# Nanobody design against a T5 Orf172 domain protein

An aspartate in a loop of the target, a bacterial protein containing a bacteriophage T5 Orf172 DNA-binding domain, meets tyrosine and arginine side chains of the starting nanobody. Nearby, a lysine-rich stretch of the target faces CDR3.

Target sequence: MLFEIKGICQNCAENVNVLVHNGDPISQCPSCNEDPFEVERIAGVVYVVKNKNQVGVKIGQTAKTVEERIKQLSSTGVAGKFEVVAIFPSTNPKKDEKRAHEKLLNKKLEKEHFDLEPVEAALKVYRVFNKRIMPIFYDDDIKERFYLELEKAKIEMQLKLKGKKV

Starting nanobody: EVQLVESGGGVVQPGGSLRLSCAASGFTFSNYNLYWYRQAAGIERELIARIRTSGTTAYVDSVKGRFTISRDNSENTMYLQMNSLRAEDTGLYYCAAREDTDTDEEVELYWGQGTLVTVSS

Folding the sequences together gives this model.
Amino acid sequence: MLFEIKGICQNCAENVNVLVHNGDPISQCPSCNEDPFEVERIAGVVYVVKNKNQVGVKIGQTAKTVEERIKQLSSTGVAGKFEVVAIFPSTNPKKDEKRAHEKLLNKKLEKEHFDLEPVEAALKVYRVFNKRIMPIFYDDDIKERFYLELEKAKIEMQLKLKGKKV
Amino acid sequence: EVQLVESGGGVVQPGGSLRLSCAASGFTFSNYNLYWYRQAAGIERELIARIRTSGTTAYVDSVKGRFTISRDNSENTMYLQMNSLRAEDTGLYYCAAREDTDTDEEVELYWGQGTLVTVSS
Repeated sequence: MLFEIKGICQNCAENVNVLVHNGDPISQCPSCNEDPFEVERIAGVVYVVKNKNQVGVKIGQTAKTVEERIKQLSSTGVAGKFEVVAIFPSTNPKKDEKRAHEKLLNKKLEKEHFDLEPVEAALKVYRVFNKRIMPIFYDDDIKERFYLELEKAKIEMQLKLKGKKV
Repeated sequence: EVQLVESGGGVVQPGGSLRLSCAASGFTFSNYNLYWYRQAAGIERELIARIRTSGTTAYVDSVKGRFTISRDNSENTMYLQMNSLRAEDTGLYYCAAREDTDTDEEVELYWGQGTLVTVSS
């Protein structure tokens, strides 16, 4: 399937139209002959989900759609439905999930559940991935609280490094 | 030696109240996050309430507004005040504790023996 992506070349800043075939760019910037966009294939996601009938969050991965995975989780004898807190696109979701679990062992409950609040969990996972993977939020309130807490943390770190009291 | 001992369980009518206690010893109580789990017959135990070292609480929706977790660091005791009890609240109630650390290593969760709560007319 062919798509045409319009944008601005990352190398020369000219307007470009790039043909994409089945997710692969097949044309270069006509002005500078370089790759006009950075393209990365996504193999799946690491997800943070919550259930009102459980304390904390579940952190997992899927190569399927998030909807399919949530439906599967909600049908496995757990009361209530799982709701998405955040998803983190990943080129290697199994490896990234393992890293997140290893870095959060001090918060681990039973199975793949963690004693973290939703926004707290999204922030910790974001930091485990060295801020390289931008989370996607389904709930605007959670998104706003995430960025507010992220800005608070940046300010507190800056003050601590300068020797100022927080 | 870490010990967690629950008490306060018993038989109560629907709509009644009970207060569970968890007496702790063998660790610095104020450095531990504390948990109440319950286990109904034939079901895996479930976490229903948590209180952090900061005093911050969390509850599952099925108990929110009816149950109150609290801690008294001077008495090394955690409590669960259970009001408006229902038949589905019947089960074994366990307290648990885990050291609140800022490390990426796994920290052991310590368990009590459980106290039985029966809500029956």

All structures and effects on binding are computed, not measured. Numbering is sequential along each chain. Edits are always in the binder and are applied to the baseline, the best design so far.

1. p.Arg50His + p.Arg52Ile + p.Thr103Arg + p.Asp104Gln replaces the CDR2 arginines that pair with target Asp115, Glu117 and Glu120, and CDR3 residues touching target Asn106 and Lys103. When these edits enter the starting design, predicted binding is greatly weakened. No reliable pose emerges, plausibly because the acidic patch loses its positive partners.

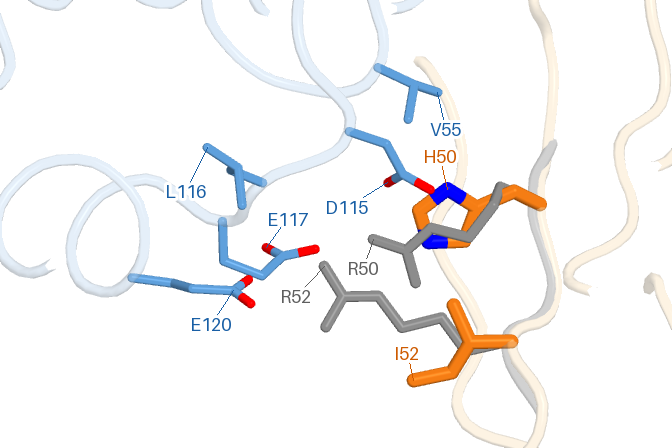
p.Arg50His + p.Arg52Ile overlaid on the baseline pose near target Asp115, Glu117 and Glu120, with old side chains gray, new ones orange and target residues blue. The close-ups each come from a single predicted structure, whose polar contacts are dashed; the text counts only contacts that most of the models share.

2. p.Arg98Ser + p.Thr101Tyr + p.Asp104Arg alters CDR3, where Arg98 hydrogen-bonds to the target backbone at Lys107 and Lys108, Thr101 bonds to target Asn106, and Asp104 pairs with target Lys103. The set renders the binder far less potent in prediction. Its placement is uncertain; serine may be too short to reach that backbone.

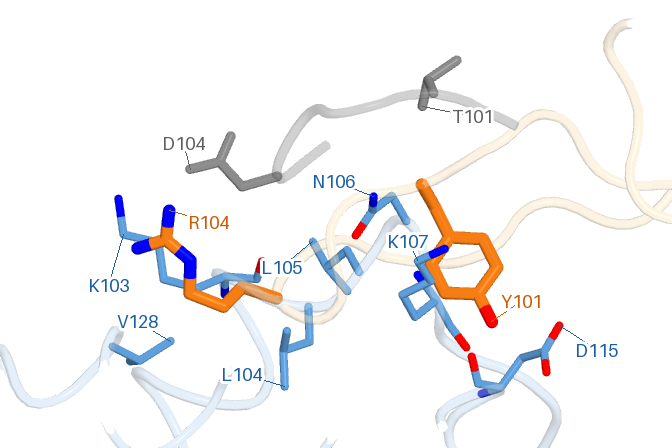
p.Asp104Arg + p.Thr101Tyr overlaid on the baseline pose near target Lys103 and Asn106.

3. p.Tyr35Asn + p.Arg50Lys + p.Arg98Lys + p.Asp102Phe changes Tyr35 of CDR1, which contacts target Leu109 and Asp115, along with two interface arginines and a residue grazing target Asn106. Seemingly, the variant's modelled affinity is far below the baseline's. No dependable complex results, perhaps because positions 35 and 50, both partners of target Asp115, change together.

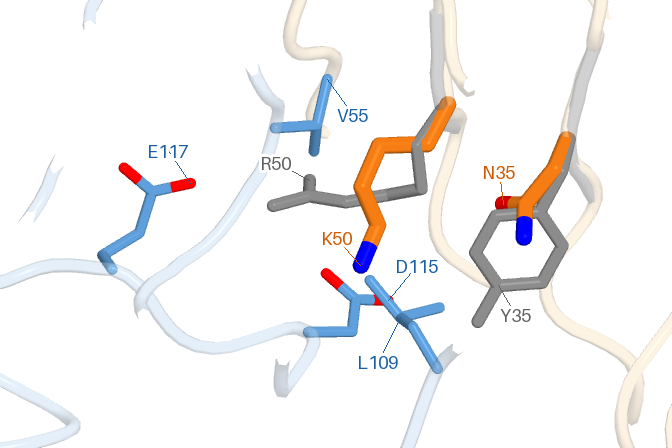
p.Arg50Lys + p.Tyr35Asn overlaid on the baseline pose near target Leu109, Asp115 and Glu117.

4. p.Tyr35His + p.Asp104His + p.Glu106Met exchanges the tyrosine bonded to target Asp115 and the CDR3 acids resting against target Lys103 and Leu105. When it is introduced, computed binding falls sharply. The pose is unresolved. Histidine may lack tyrosine's reach, and shedding negative charge may suit the target's lysines poorly.

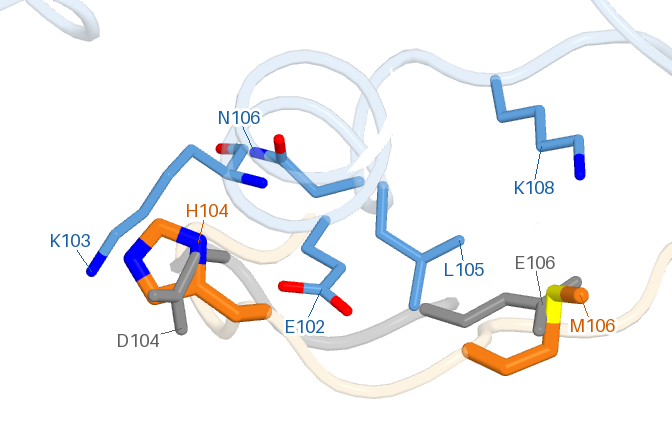
p.Asp104His + p.Glu106Met near target Lys103, Leu105 and Lys108.

5. p.Val107Pro + p.Glu108Lys + p.Leu109Met rewrites the end of CDR3. Of these residues, only Val107 steadily touches the target, at Asn106. The edits render the binder more potent in prediction and become part of the baseline. Pro107 keeps that contact, its edited neighbors add none, and Thr103 loses its backbone bond to target Asn106. Contacts do not explain the gain, though proline might stiffen the loop.

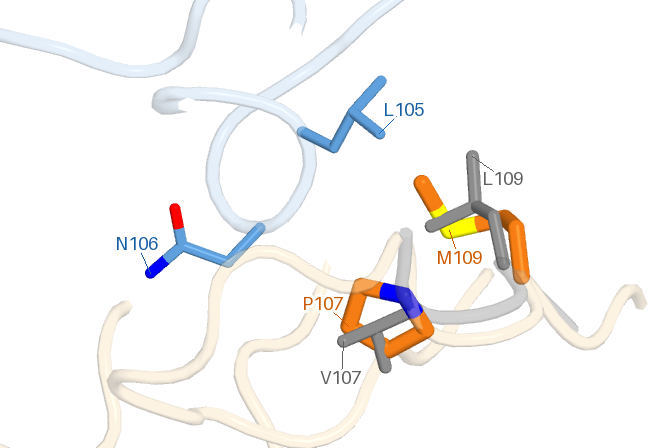
p.Val107Pro + p.Leu109Met with target Leu105 and Asn106.

6. p.Thr53Ser + p.Asp104Pro + p.Glu105Tyr + p.Met109Leu replaces the partner of target Lys103 and a glutamate brushing target Leu105 and Asn106; binder Thr53 and Met109 have no lasting contacts. The variant's predicted affinity appears much lower than the baseline's. It finds no clear pose, possibly because proline at 104 distorts CDR3.

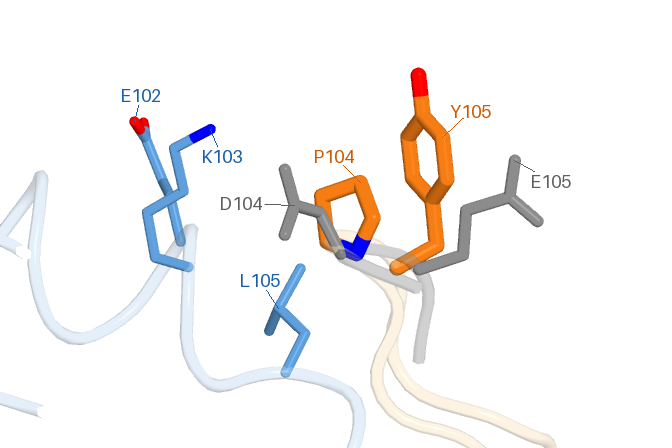
p.Asp104Pro + p.Glu105Tyr overlaid on the baseline pose near target Glu102, Lys103 and Leu105.

7. p.Arg98Tyr + p.Asp104Tyr + p.Pro107Thr changes CDR3 residues lying against target Lys107, Lys103 and Asn106, respectively. With these edits in the baseline, expected binding is greatly weakened. New contacts cannot be trusted, but a rigid tyrosine probably cannot reproduce Arg98's bond to the backbone of target Lys108.

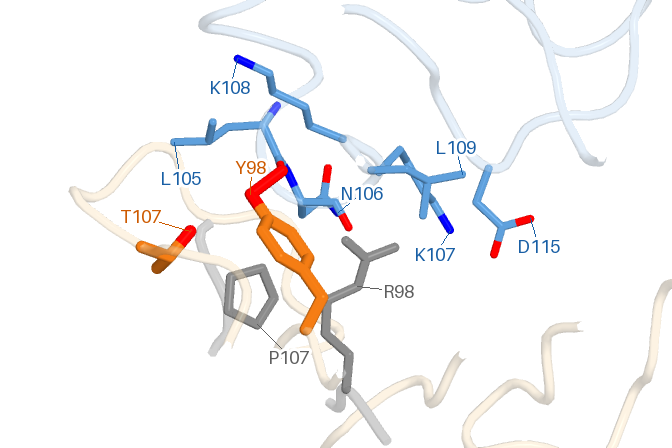
p.Arg98Tyr + p.Pro107Thr near target Asn106, Lys107 and Lys108.

8. p.Arg50Tyr + p.Ala58Trp + p.Thr101His replaces the arginine bridging target Asp115 and Glu117, a CDR2 alanine just reaching target Val55 and Glu117, and a threonine whose backbone bonds to target Asn106. The combination renders the modelled binder far less potent. No convincing pose remains; lost charge pairing and aromatic crowding are both plausible causes.

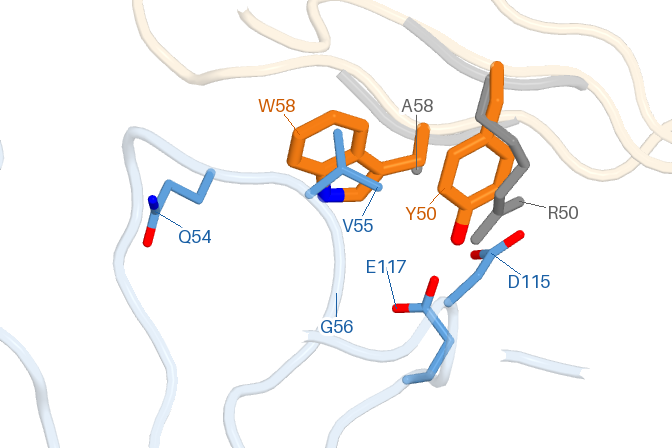
p.Arg50Tyr + p.Ala58Trp overlaid on the baseline pose near target Val55, Asp115 and Glu117.

9. p.Arg50His + p.Thr101His + p.Asp102Tyr + p.Glu106Trp changes the same arginine and threonine, plus the acids beside target Asn106 and Leu105. Seemingly, computed affinity is far lower than the baseline's. The complex is poorly defined. Short, mostly neutral histidine is unlikely to sustain Arg50's salt bridges, although the bulkier CDR3 may also contribute.

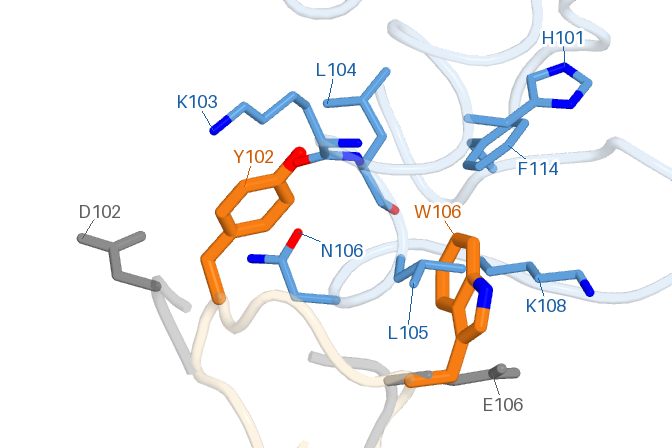
p.Glu106Trp + p.Asp102Tyr overlaid on the baseline pose near target Leu105, Asn106 and Lys108.

10. p.Asn31Ser + p.Tyr32Asn + p.Arg98Lys + p.Asp104Gly alters two CDR1 residues without steady contacts, the arginine touching target Lys107 and Lys108, and the aspartate paired with target Lys103. When it is introduced, predicted binding improves, and all four edits are carried forward. Lys98 hydrogen-bonds to the target backbone at Leu105 and Lys108, while Gly104 skims target Leu105. Framework Ile43 and Glu44 now engage target Gly77, and framework Glu46 meets target Gln54. Binder Leu47, Arg52 and Thr101 lose contacts with target Leu109, Glu120 and Asn106, respectively. A small reseating may explain the gain, which no single edit can claim. The salt bridge to target Lys103 appears dispensable here.

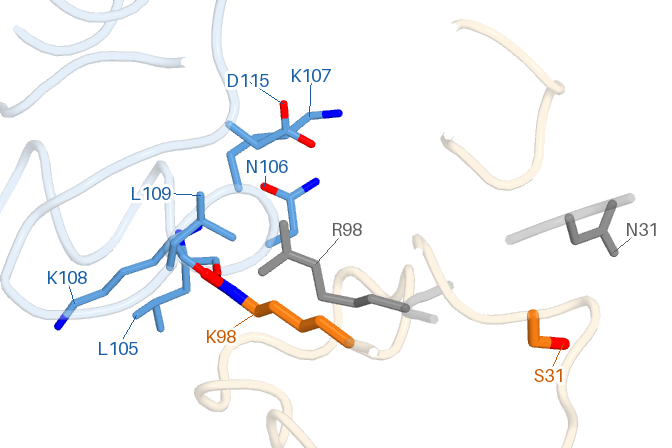
p.Arg98Lys + p.Asn31Ser with target Leu105, Lys107 and Lys108.

11. p.Tyr35His + p.Asp102Arg + p.Pro107Asp replaces the tyrosine against target Leu109 and Asp115, and two CDR3 residues lightly touching target Asn106. The set is predicted to render the binder much less potent. It leaves no reliable pose, perhaps through loss of the tyrosine's packing or the proline's restraint.

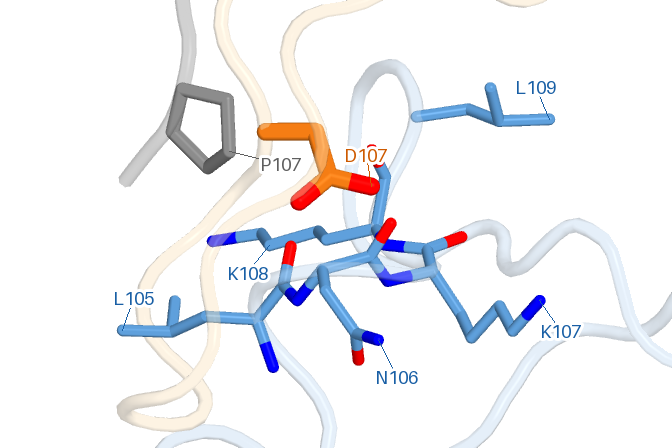
p.Pro107Asp overlaid on the baseline pose near target Leu105 and Asn106.

12. p.Lys98Ala + p.Thr103Ser + p.Gly104Ser + p.Pro107Ala changes the lysine bonded to the target backbone and three CDR3 residues with little or no contact. The variant's modelled affinity seems far below the baseline's. Its position is uncertain. Alanine's side chain cannot donate hydrogen bonds, which makes position 98 a likely contributor.

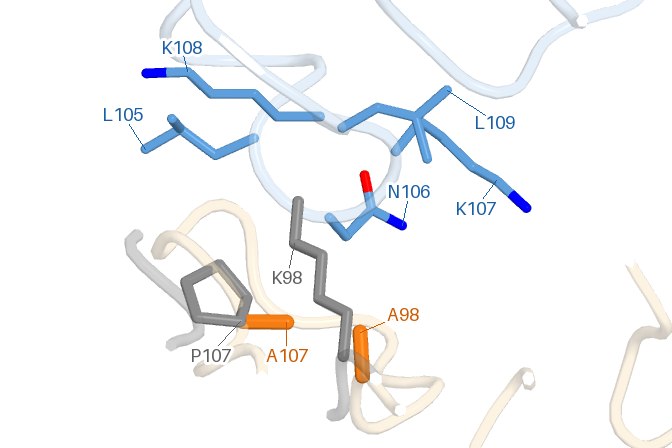
p.Lys98Ala + p.Pro107Ala near target Leu105, Asn106 and Lys108.

13. p.Ser54Asp puts an acid at a CDR2 position with no steady target contact. When it enters the baseline, computed binding improves, and the edit is kept. Asp54 has no lasting contact either, so the interface offers no direct explanation. An effect on CDR2 shape or longer-range electrostatics is possible.

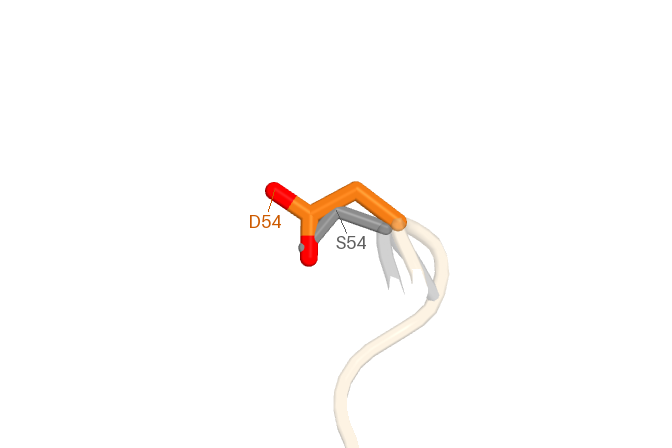
p.Ser54Asp, with no target residue near enough to draw.

14. p.Arg52Tyr + p.Thr103Ser + p.Pro107Gly replaces an arginine that holds the side chain and backbone of target Asp115 but lies near the like-charged target Lys107. Binder Thr103 has no steady partner, and Pro107 grazes target Leu105. The edits render the binder far less potent in prediction. Tyr52 rests against target Asp115 and hydrogen-bonds to it, and Tyr35 regains a bond to it that the baseline lacks. Neutral bonds may not compensate for the salt bridge, and glycine may loosen CDR3.

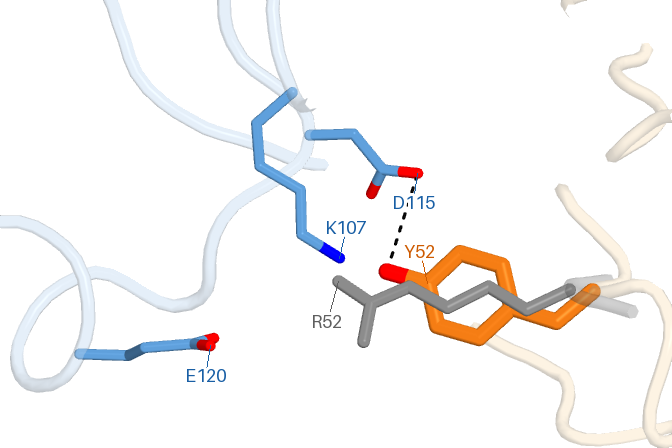
p.Arg52Tyr near target Lys107, Asp115 and Glu120.

15. p.Met109Tyr changes a CDR3 methionine that, in this baseline, lies against target Leu109. Seemingly, the variant's predicted affinity is much lower. This edit alone leaves the binder without a dependable pose, suggesting that the space accepts a flexible aliphatic chain but not a broad ring.

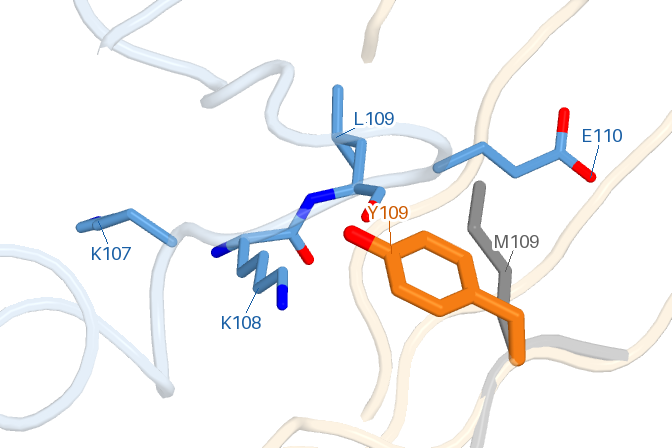
p.Met109Tyr overlaid on the baseline pose near target Lys108, Leu109 and Glu110.

16. p.Arg50Tyr + p.Asp102Leu + p.Pro107Trp exchanges a salt-bridge partner of target Asp115 and residues brushing target Asn106 and Leu105. When it is introduced, expected binding drops steeply. No clear pose is found, consistent with a need for Arg50, although tryptophan could also disturb CDR3.

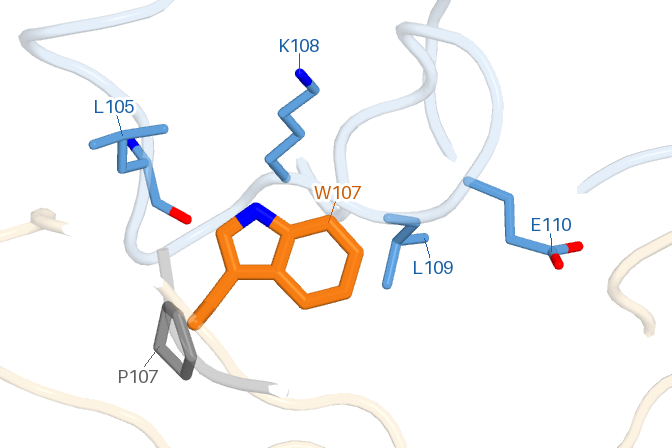
p.Pro107Trp overlaid on the baseline pose near target Leu105, Lys108 and Leu109.

17. p.Thr53Ser + p.Asp54Ser + p.Pro107Gly + p.Lys108Pro alters CDR2 and CDR3 residues whose only contact is Pro107's light touch on target Leu105. The set renders the modelled binder far less potent. None of the new residues steadily meets the target. Binder Tyr35 and Thr101 regain bonds to target Asp115 and Asn106, while Lys98 loses its bond to the backbone of target Leu105. Moving the proline may reshape CDR3, and reverting Asp54 probably adds to the loss.

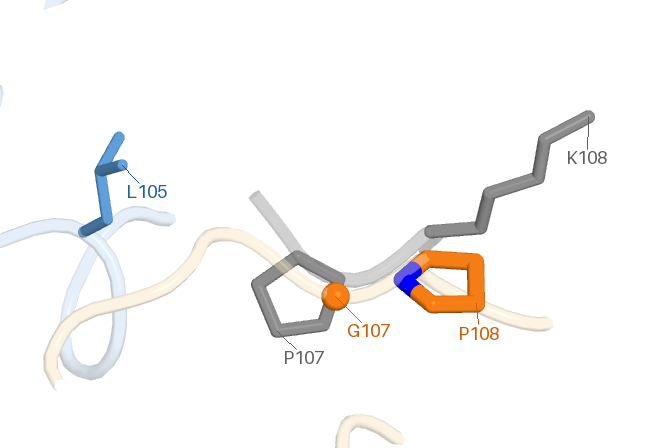
p.Pro107Gly + p.Lys108Pro near target Leu105.

The best design is the baseline from trial 13, predicted to bind far better than the start. It carries p.Asn31Ser + p.Tyr32Asn + p.Ser54Asp + p.Arg98Lys + p.Asp104Gly + p.Val107Pro + p.Glu108Lys + p.Leu109Met.

Final sequence: EVQLVESGGGVVQPGGSLRLSCAASGFTFSSNNLYWYRQAAGIERELIARIRTDGTTAYVDSVKGRFTISRDNSENTMYLQMNSLRAEDTGLYYCAAKEDTDTGEEPKMYWGQGTLVTVSS

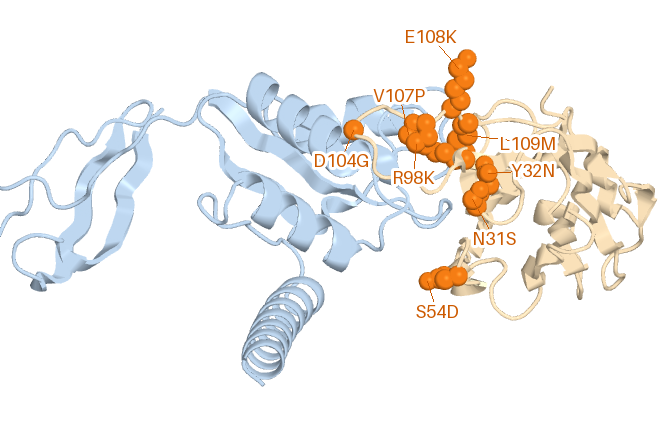
The final complex, with the target pale blue, the binder pale orange and side chains that differ from the start as orange spheres.

The predictions favor a binder that surrounds target Asp115 with Tyr35, Arg50 and Arg52, and reaches the target backbone around Lys108 with a long, positive side chain at 98. In the final model, binder Glu106 pairs with target Lys108 and leans on target Leu105, while binder Met109 covers target Leu109. The framework extends the interface: Ile43 and Glu44 meet target Gly77, Glu44 and Arg45 pair with target Lys111 and Glu110, and Leu47 and Val60 lie against target Val55.

With little or no direct contact, binder Asp54 is favored on its own, and Gly104 and Pro107 as parts of combined edits. The clearest thing to avoid is tyrosine at binder position 109. The predictions also disfavor replacing binder Tyr35, Arg50, Arg52, Glu106 or Pro107, or making position 98 neutral, though that evidence comes entirely from trials with several edits at once.